# Reshaping a nanobody against a RidA family protein

Our target was a RidA family protein from Notoacmeibacter, possibly just one domain of it. The site was a largely helical face with loops around its edges, offering both hydrophobic and charged side chains.

The target sequence: MLKTLNPSSVAKPPSNYSQAVLVPPNARWLYVSGQLGVDRDGTLASGFEAQMATAMANVFKILDEADMSPSDIVTLRVFAADNGPETVESYRRLRDTMMGDHAPAALFVAVDGFTNPAFRVEIEAVAAAT

The starting nanobody: EVQLVESGGGQVETGGSLRLSCQASGSISSIYVMAWFRQRPGKEREFVATITSRKGKTTYGSSVKGRFTISRDNAKSTVYLQMNSLKPEDTAVYYCYALYRNGASWGQGTQVTVSS

Co-folded model of the target and the binder:
């Protein structure tokens, strides 16, 4: 079972994530390639929020293939095309909604660009389960 | 897979109310989150409201908070969006969205038009 760690010697997270996730010995590991806001048919969703929703759904599909669930996510890394206040707010809201009660380790950064300028977000994940 | 059927769209005057419904079918026991998004004319599709299946936690976009209410009837696998105090800027195609264990589904959208 994954154990979240939020040591008192480190500042509290500014949003709903954990400072670390401790993985038990002998866990199976899954490394999820960066997921884009592109569905199975190759259709790119319109705008950051729809792209993030689609990318998260792609992560969930990959977890299911490995017989894992969103509660098995160790870290969620979100790369975005910008870091404006509305984008950061949308990221936090969508992450919290889609992760439910689970608050994994997390990263959000704005990057200079993606392989296609229409991409607004890319999500990489690491999961572990026993 | 999960299929979504939306209803309740239409035309309403400013200040009016409208209730959208979205019924899910198929592999519905695996639904994690249901949500409403909208696409206003000339704008990108944007988040409106979500509700989690397990605990019923709700989240709202800043432009609709306090005016819209998302709710669910788990026995009917249906999510509602109660839209009160409607404004012309709420005119949009509203899309139902479901996130489930092995995928996600979008509805076809329902038009809401708020006249002056």
């Amino acid at each position: 079972m994954l154990k979240t760690l939020n040591p008192s010697s480190v500042a509290k997270p500014p949003s709903n994530y954990s400072q670390a996730v401790l993985v038990p010995p002998n866990a199976r590991w899954l490394y999820v390639s960066g997921q884009l806001g592109v569905d199975r048919d190759g259709t790119l969703a319109s705008g950051f929020e729809a792209q993030m929703a689609t990318a998260m759904a792609n992560v969930f599909k990959i977890l299911d293939e490995a017989d894992m669930s969103p509660s098995d996510i160790v870290t969620l890394r979100v790369f975005a095309a910008d870091n404006g206040p509305e984008t950061v707010e949308s990221y936090r809201r969508l992450r919290d909604t889609m992760m439910g009660d689970h608050a994994p380790a997390a990263l959000f950064v704005a990057v200079d660009g993606f392989t296609n300028p229409a991409f607004r977000v890319e999500i990489e994940a690491v999961a572990a389960a026993t | 897979e999960v299929q979504l059927v939306e209803s309740g769209g239409g035309q309403v005057e400013t200040g009016g109310s409208l209730r959208l419904s979205c019924q899910a079918s198929g592999s519905i026991s695996s639904i994690y989150v249901m949500a409403w998004f909208r696409q206003r004319p000339g704008k990108e599709r944007e988040f409106v409201a979500t509700i989690t299946s397990r605990k019923g936690k709700t989240t709202y976009g800043s432009s609709v908070k306090g005016r819209f209410t998302i709710s669910r009837d788990n026995a009917k696998s249906t999510v509602y969006l109660q839209m009160n105090s409607l404004k012309p800027e709420d005119t949009a195609v509203y899309y139902c969205y479901a996130l489930y264990r092995n995928g996600a589904s979008w509805g076809q959208g329902t038009q809401v038009t708020v006249s002056s």

Every structure and binding effect you will meet here was computed, and none was measured. Residues are numbered sequentially along each chain, without an antibody numbering scheme. In each round, a script mutated the current lead, the best design so far, and the variant was compared with that lead.

## Round 1: V33->S + K55->S + N102->G

We began with a mutation in each binding loop. V33 in CDR1 rested against target T97, K55 in CDR2 formed a salt bridge with target D101, and N102 in CDR3 lay against target D64.

Predicted affinity rose, and this became the current lead. S33 hydrogen-bonded to the backbone of target T97, S55 hydrogen-bonded to target D101, and G102 only grazed the surface. In the framework, F37 gained contact with target L94, while R45 lost its backbone bond to target S46 and W106 left target A50. Small polar side chains may have fitted more closely, but no single mutation could take the credit.

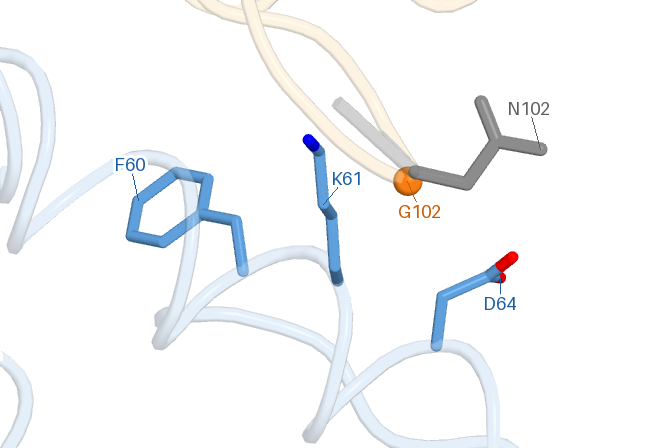
N102->G beside target F60, K61 and D64, with the old side chain gray, the new one orange and target residues blue, as in all the close-ups. Dashes in these pictures mark polar contacts in a single prediction; the text follows the consensus of the predictions, so the two can differ.

## Round 2: G103->L

Further along CDR3, G103 skimmed target A57, F60 and K61.

With leucine there, the design was predicted to bind much worse, and we kept the lead. No reliable binding arrangement emerged. Perhaps there was no room for a side chain, or the loop needed a bend that glycine allows.

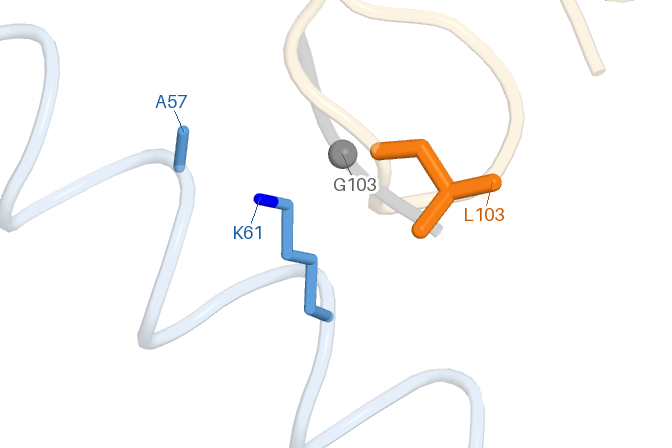
G103->L with target A57 and K61.

## Round 3: Y32->I + Y97->L + R101->K

Y32 in CDR1 touched target F60 and P70. In CDR3, Y97 lay against target A53 and hydrogen-bonded to its backbone, while R101 formed salt bridges with target D64 and D67.

The variant came out behind in the prediction and was dropped. I32 kept the same neighbors, but L97, with no hydroxyl to offer, hardly reached target A53. K101 settled against target S69, without the salt bridges. Either loss of polar contact could have mattered.

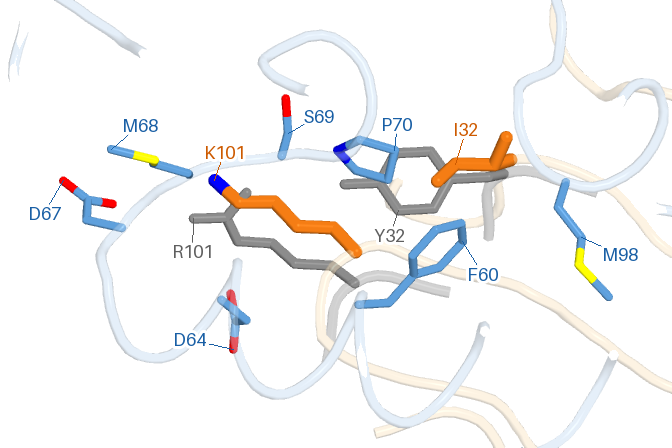
R101->K and Y32->I among target F60, D64, D67, M68, S69, P70 and M98.

## Round 4: Y100->K

The nanobody's Y100, in CDR3, made only glancing contact with target F60.

The modelled interface improved, so K100 was carried forward. The lysine was just as peripheral, although framework F37 now reached target A53 and framework F47 reached target L94. The nanobody may have seated itself a little differently; the lysine's own contacts did not explain the gain.

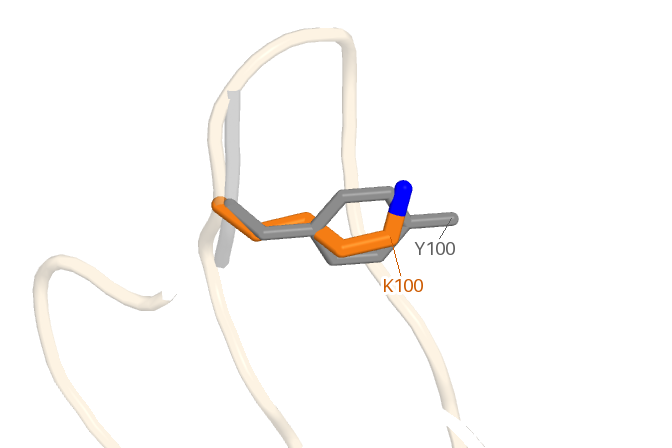
Y100->K, with no target residue near enough to be drawn.

## Round 5: A104->G

A104, also in CDR3, brushed target A57.

Predicted affinity fell sharply, and the lead stood. The variant had no dependable placement on the target. So light a contact hardly explains that, but glycine may have made the loop too flexible.

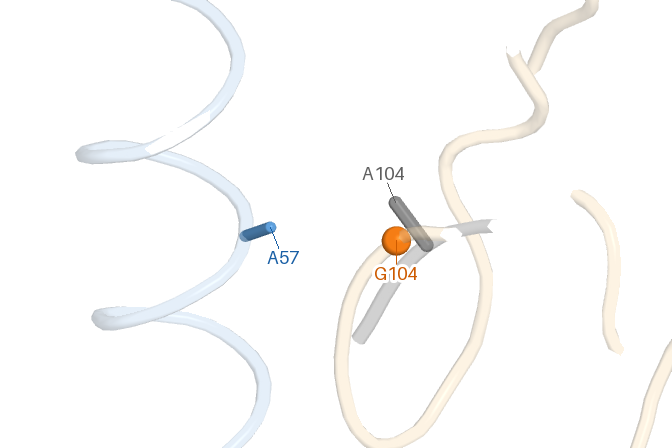
A104->G next to target A57.

## Round 6: S55->K + G102->S

Here we revisited the nanobody's S55, hydrogen-bonded to target D101, and G102, lightly touching target F60, K61 and D64.

This pair finished far behind in the prediction and was discarded, with its binding mode unresolved. Lysine at 55 had been accommodated in the starting design, which cast some suspicion on S102. Then again, so had the larger N102, and the cause remained open.

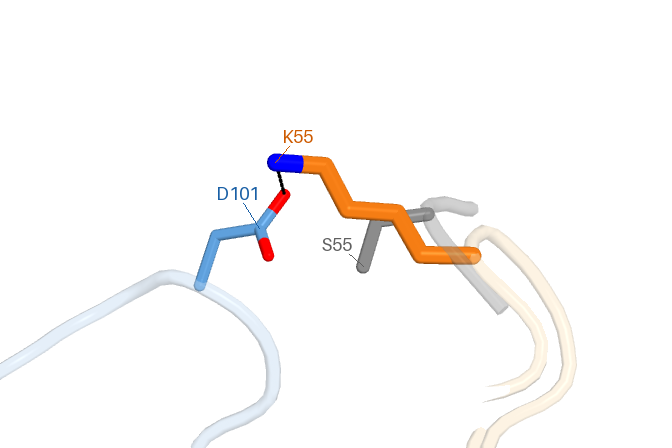
S55->K beside target D101.

## Round 7: T50->Q + T59->Q

Both threonines belonged to CDR2. T50 touched and hydrogen-bonded to target T97, and T59 leaned on target R93.

The modelled interface deteriorated badly, so the threonines stayed. Both glutamines contacted target T97, but the hydrogen bond from position 50 was gone. The nanobody's S33 also lost its hold on target T97, and F37 left target L94, though R54 gained a salt bridge to target D101. The longer side chains probably crowded a closely fitted region.

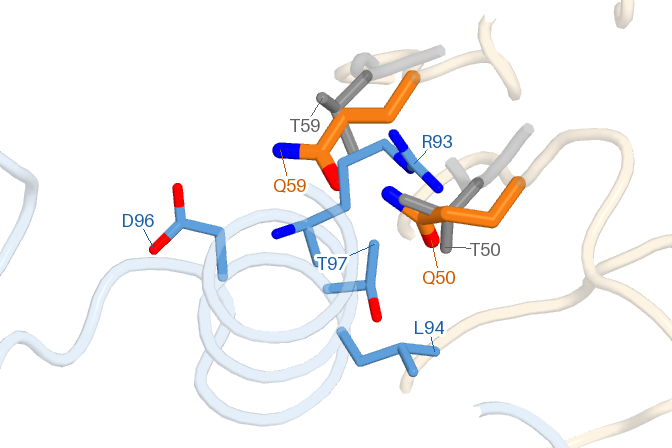
T59->Q and T50->Q facing target R93, L94, D96 and T97.

## Round 8: Y97->M

Now the nanobody's Y97 was changed alone. Recall that it contacted target A53 and bonded to its backbone.

The design was predicted to bind far worse and was set aside. Its position on the target was uncertain. Methionine, like leucine earlier, lacks both the ring and the hydroxyl, suggesting that hydrophobic bulk alone was insufficient here.

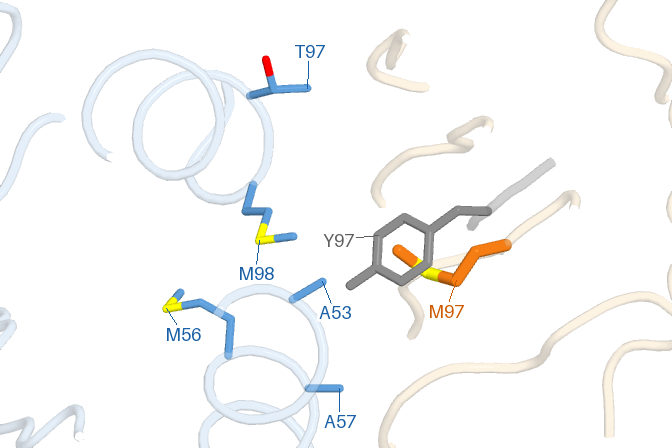
Y97->M among target A53, M56, A57, T97 and M98.

## Round 9: K100->Y + G102->N + A104->G

All of these CDR3 residues sat lightly on the target: K100 near F60, G102 near F60, K61 and D64, and A104 near A57.

Predicted affinity dropped steeply, leaving the lead unchanged. No convincing complex appeared. Since A104->G had done as much alone, we learned little about the other mutations.

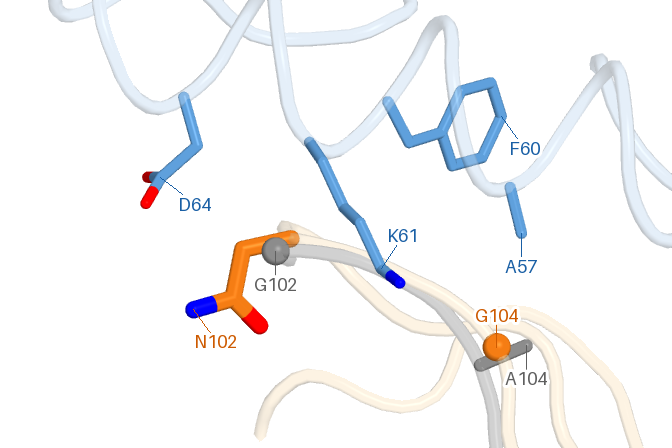
G102->N and A104->G with target A57, F60, K61 and D64.

## Round 10: T52->L + L99->E

T52 in CDR2 touched target G100. L99 in CDR3 nestled among target M56, A57, F60 and M98.

The variant came out far behind in the prediction and was not kept. It found no well-defined orientation. Burying a carboxylate in that greasy patch would be costly, although the larger residue at 52 may also have interfered.

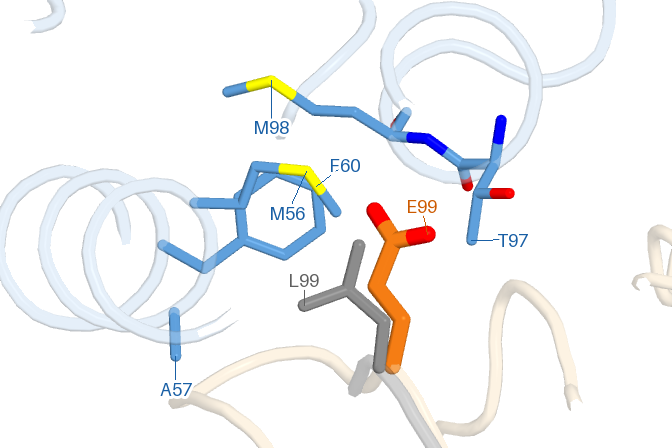
L99->E with target M56, A57, F60, T97 and M98, the variant overlaid on the earlier design's pose.

## Round 11: M34->T + R101->K

M34 in CDR1 had no consistent contact with the target. The nanobody's R101 still bridged to target D64 and D67.

This design was predicted to bind better and became the current lead. T34 likewise made no lasting contact, while K101 kept the salt bridge to target D64 and gave up D67. Compare round 3, where the same lysine, in different company, lost both. The contacts did not explain the gain; T34 may have acted through the nanobody's fold, but neither mutation was tested alone.

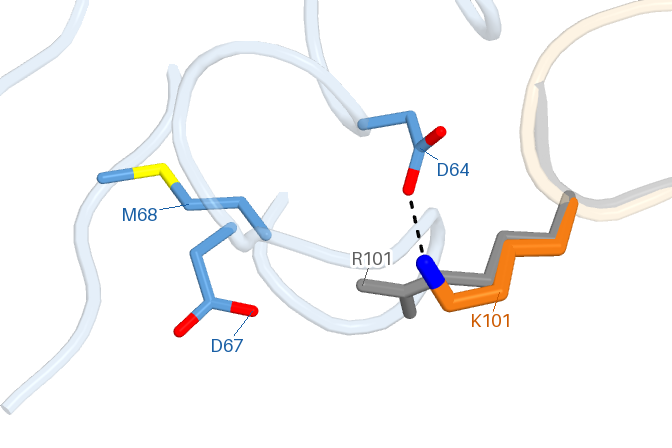
R101->K near target D64, D67 and M68.

## Round 12: L99->F

In this lead, the nanobody's L99 sat against target M56, F60 and M98.

Predicted affinity fell a long way, and leucine stayed. F99 touched target A53, F60 and T97 but lost both methionines, and the nanobody's S33 no longer rested against target T97. The rigid ring apparently suited the patch less well, so shape seemed to matter alongside hydrophobicity.

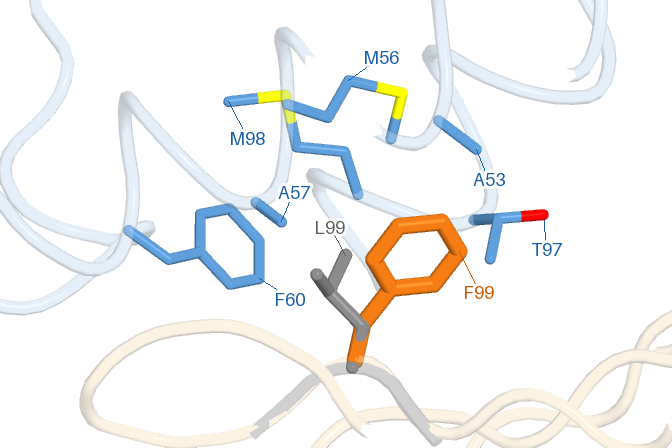
L99->F among target A53, M56, A57, F60, T97 and M98.

## Round 13: S33->N + L99->M

The nanobody's S33 touched target T97 and bonded to its backbone, while L99 occupied the hydrophobic patch.

The modelled interface deteriorated severely, and both mutations were dropped. The variant could not be placed with any certainty. Asparagine may have been too large, or methionine a poor match for leucine's branched shape.

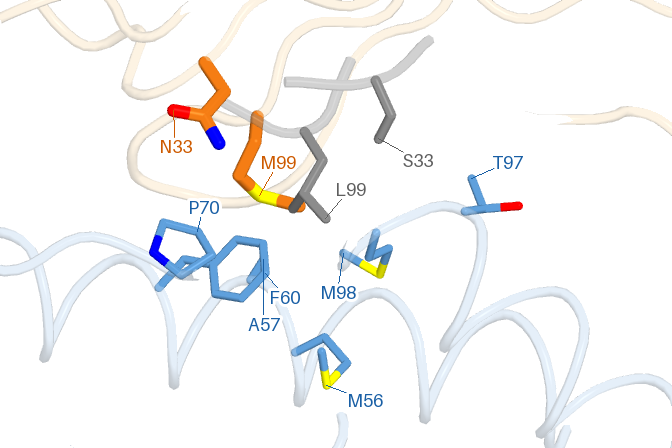
L99->M and S33->N with target M56, A57, F60, P70, T97 and M98.

## Round 14: K57->R + Y97->T

K57 in CDR2 formed a salt bridge with target D96, and the nanobody's Y97 held target A53.

The prediction put this variant far behind, so the lead remained. No trustworthy arrangement was found. Arginine preserved the charge, whereas threonine was probably too short to replace tyrosine's hydrogen bond, making position 97 the likelier cause.

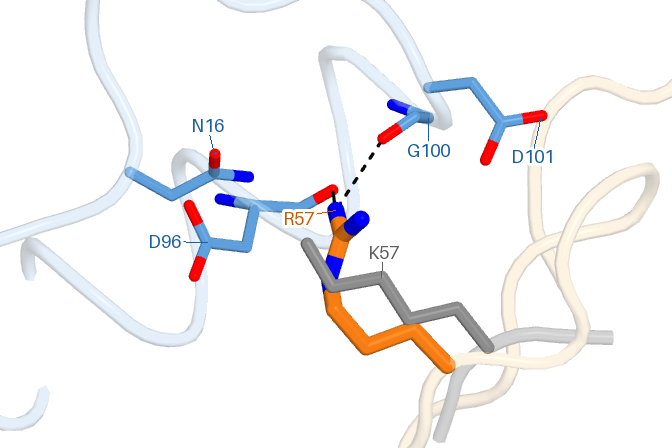
K57->R near target N16, D96, G100 and D101.

## Round 15: K101->N

The nanobody's K101 lay against target D64 and formed a salt bridge with it.

With asparagine, predicted affinity fell heavily, and we retained lysine. N101 merely grazed target D64, S69 and P70. Shorter and neutral, it could not make the salt bridge, which likely accounted for the loss.

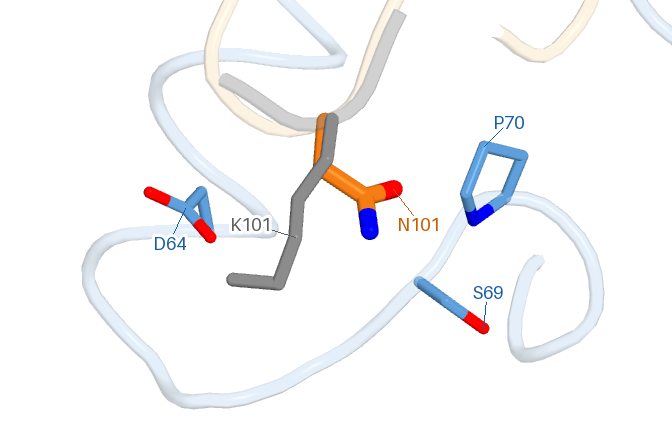
K101->N with target D64, S69 and P70.

## Round 16: Y97->W + L99->D + G102->M

In CDR3, Y97 bonded to target A53, L99 met target M56, F60 and M98, and G102 skimmed target F60, K61 and D64.

The design was predicted to bind much worse and was rejected. Its binding geometry was unresolved. A charge in the hydrophobic patch, or extra bulk on either side, could each have been responsible.

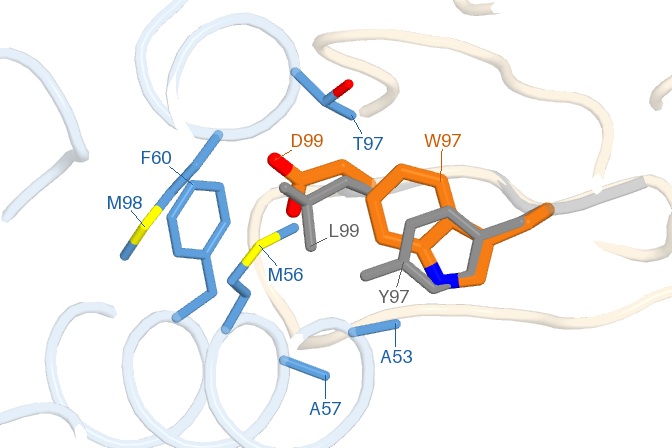
L99->D and Y97->W with target A53, M56, A57, F60, T97 and M98, the variant overlaid on the earlier design's pose.

## What this target wants from a binder

The best design was the lead from round 11, carrying V33->S + M34->T + K55->S + Y100->K + R101->K + N102->G. It was predicted to bind far better than the start, with a confidently modelled interface.

Its sequence: EVQLVESGGGQVETGGSLRLSCQASGSISSIYSTAWFRQRPGKEREFVATITSRSGKTTYGSSVKGRFTISRDNAKSTVYLQMNSLKPEDTAVYYCYALKKGGASWGQGTQVTVSS

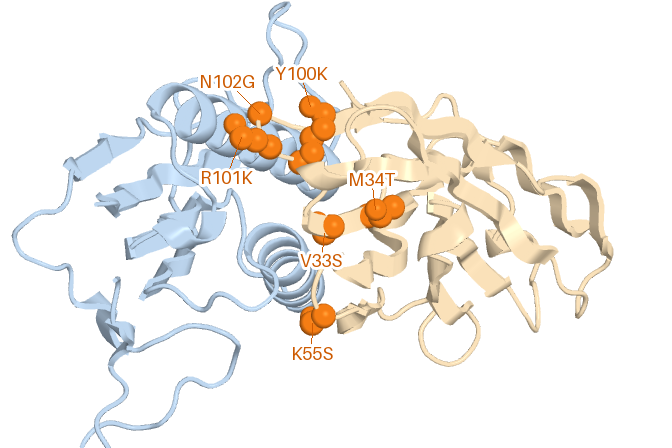
The final complex, with the target pale blue, the nanobody pale orange and side chains that differ from the start as orange spheres.

So what did the predictions favor? In CDR3, they favored tyrosine at 97 to bond to the backbone of target A53, leucine at 99 against target M56, F60 and M98, and a long positive side chain at 101 to reach target D64. Lysine beat tyrosine at 100, for reasons that stayed unclear.

Around target T97, they favored small hydroxyl-bearing residues, the nanobody's S33 and T50. Nearby, S55, K57 and T59 supplied polar partners for target D101, D96 and R93, respectively, though none was tested alone. Y32 covered target F60 and P70. The framework took part too, with F37 and F47 against target E49 and L94, and E44 paired with target R120.

The predictions argued against replacing the nanobody's Y97, putting a ring or probably a negative charge at 99, lengthening the threonines at 50 and 59 together, or neutralizing 101. They also favored keeping G103 and A104: both scarcely touched the target, yet changing either brought a large fall in predicted affinity.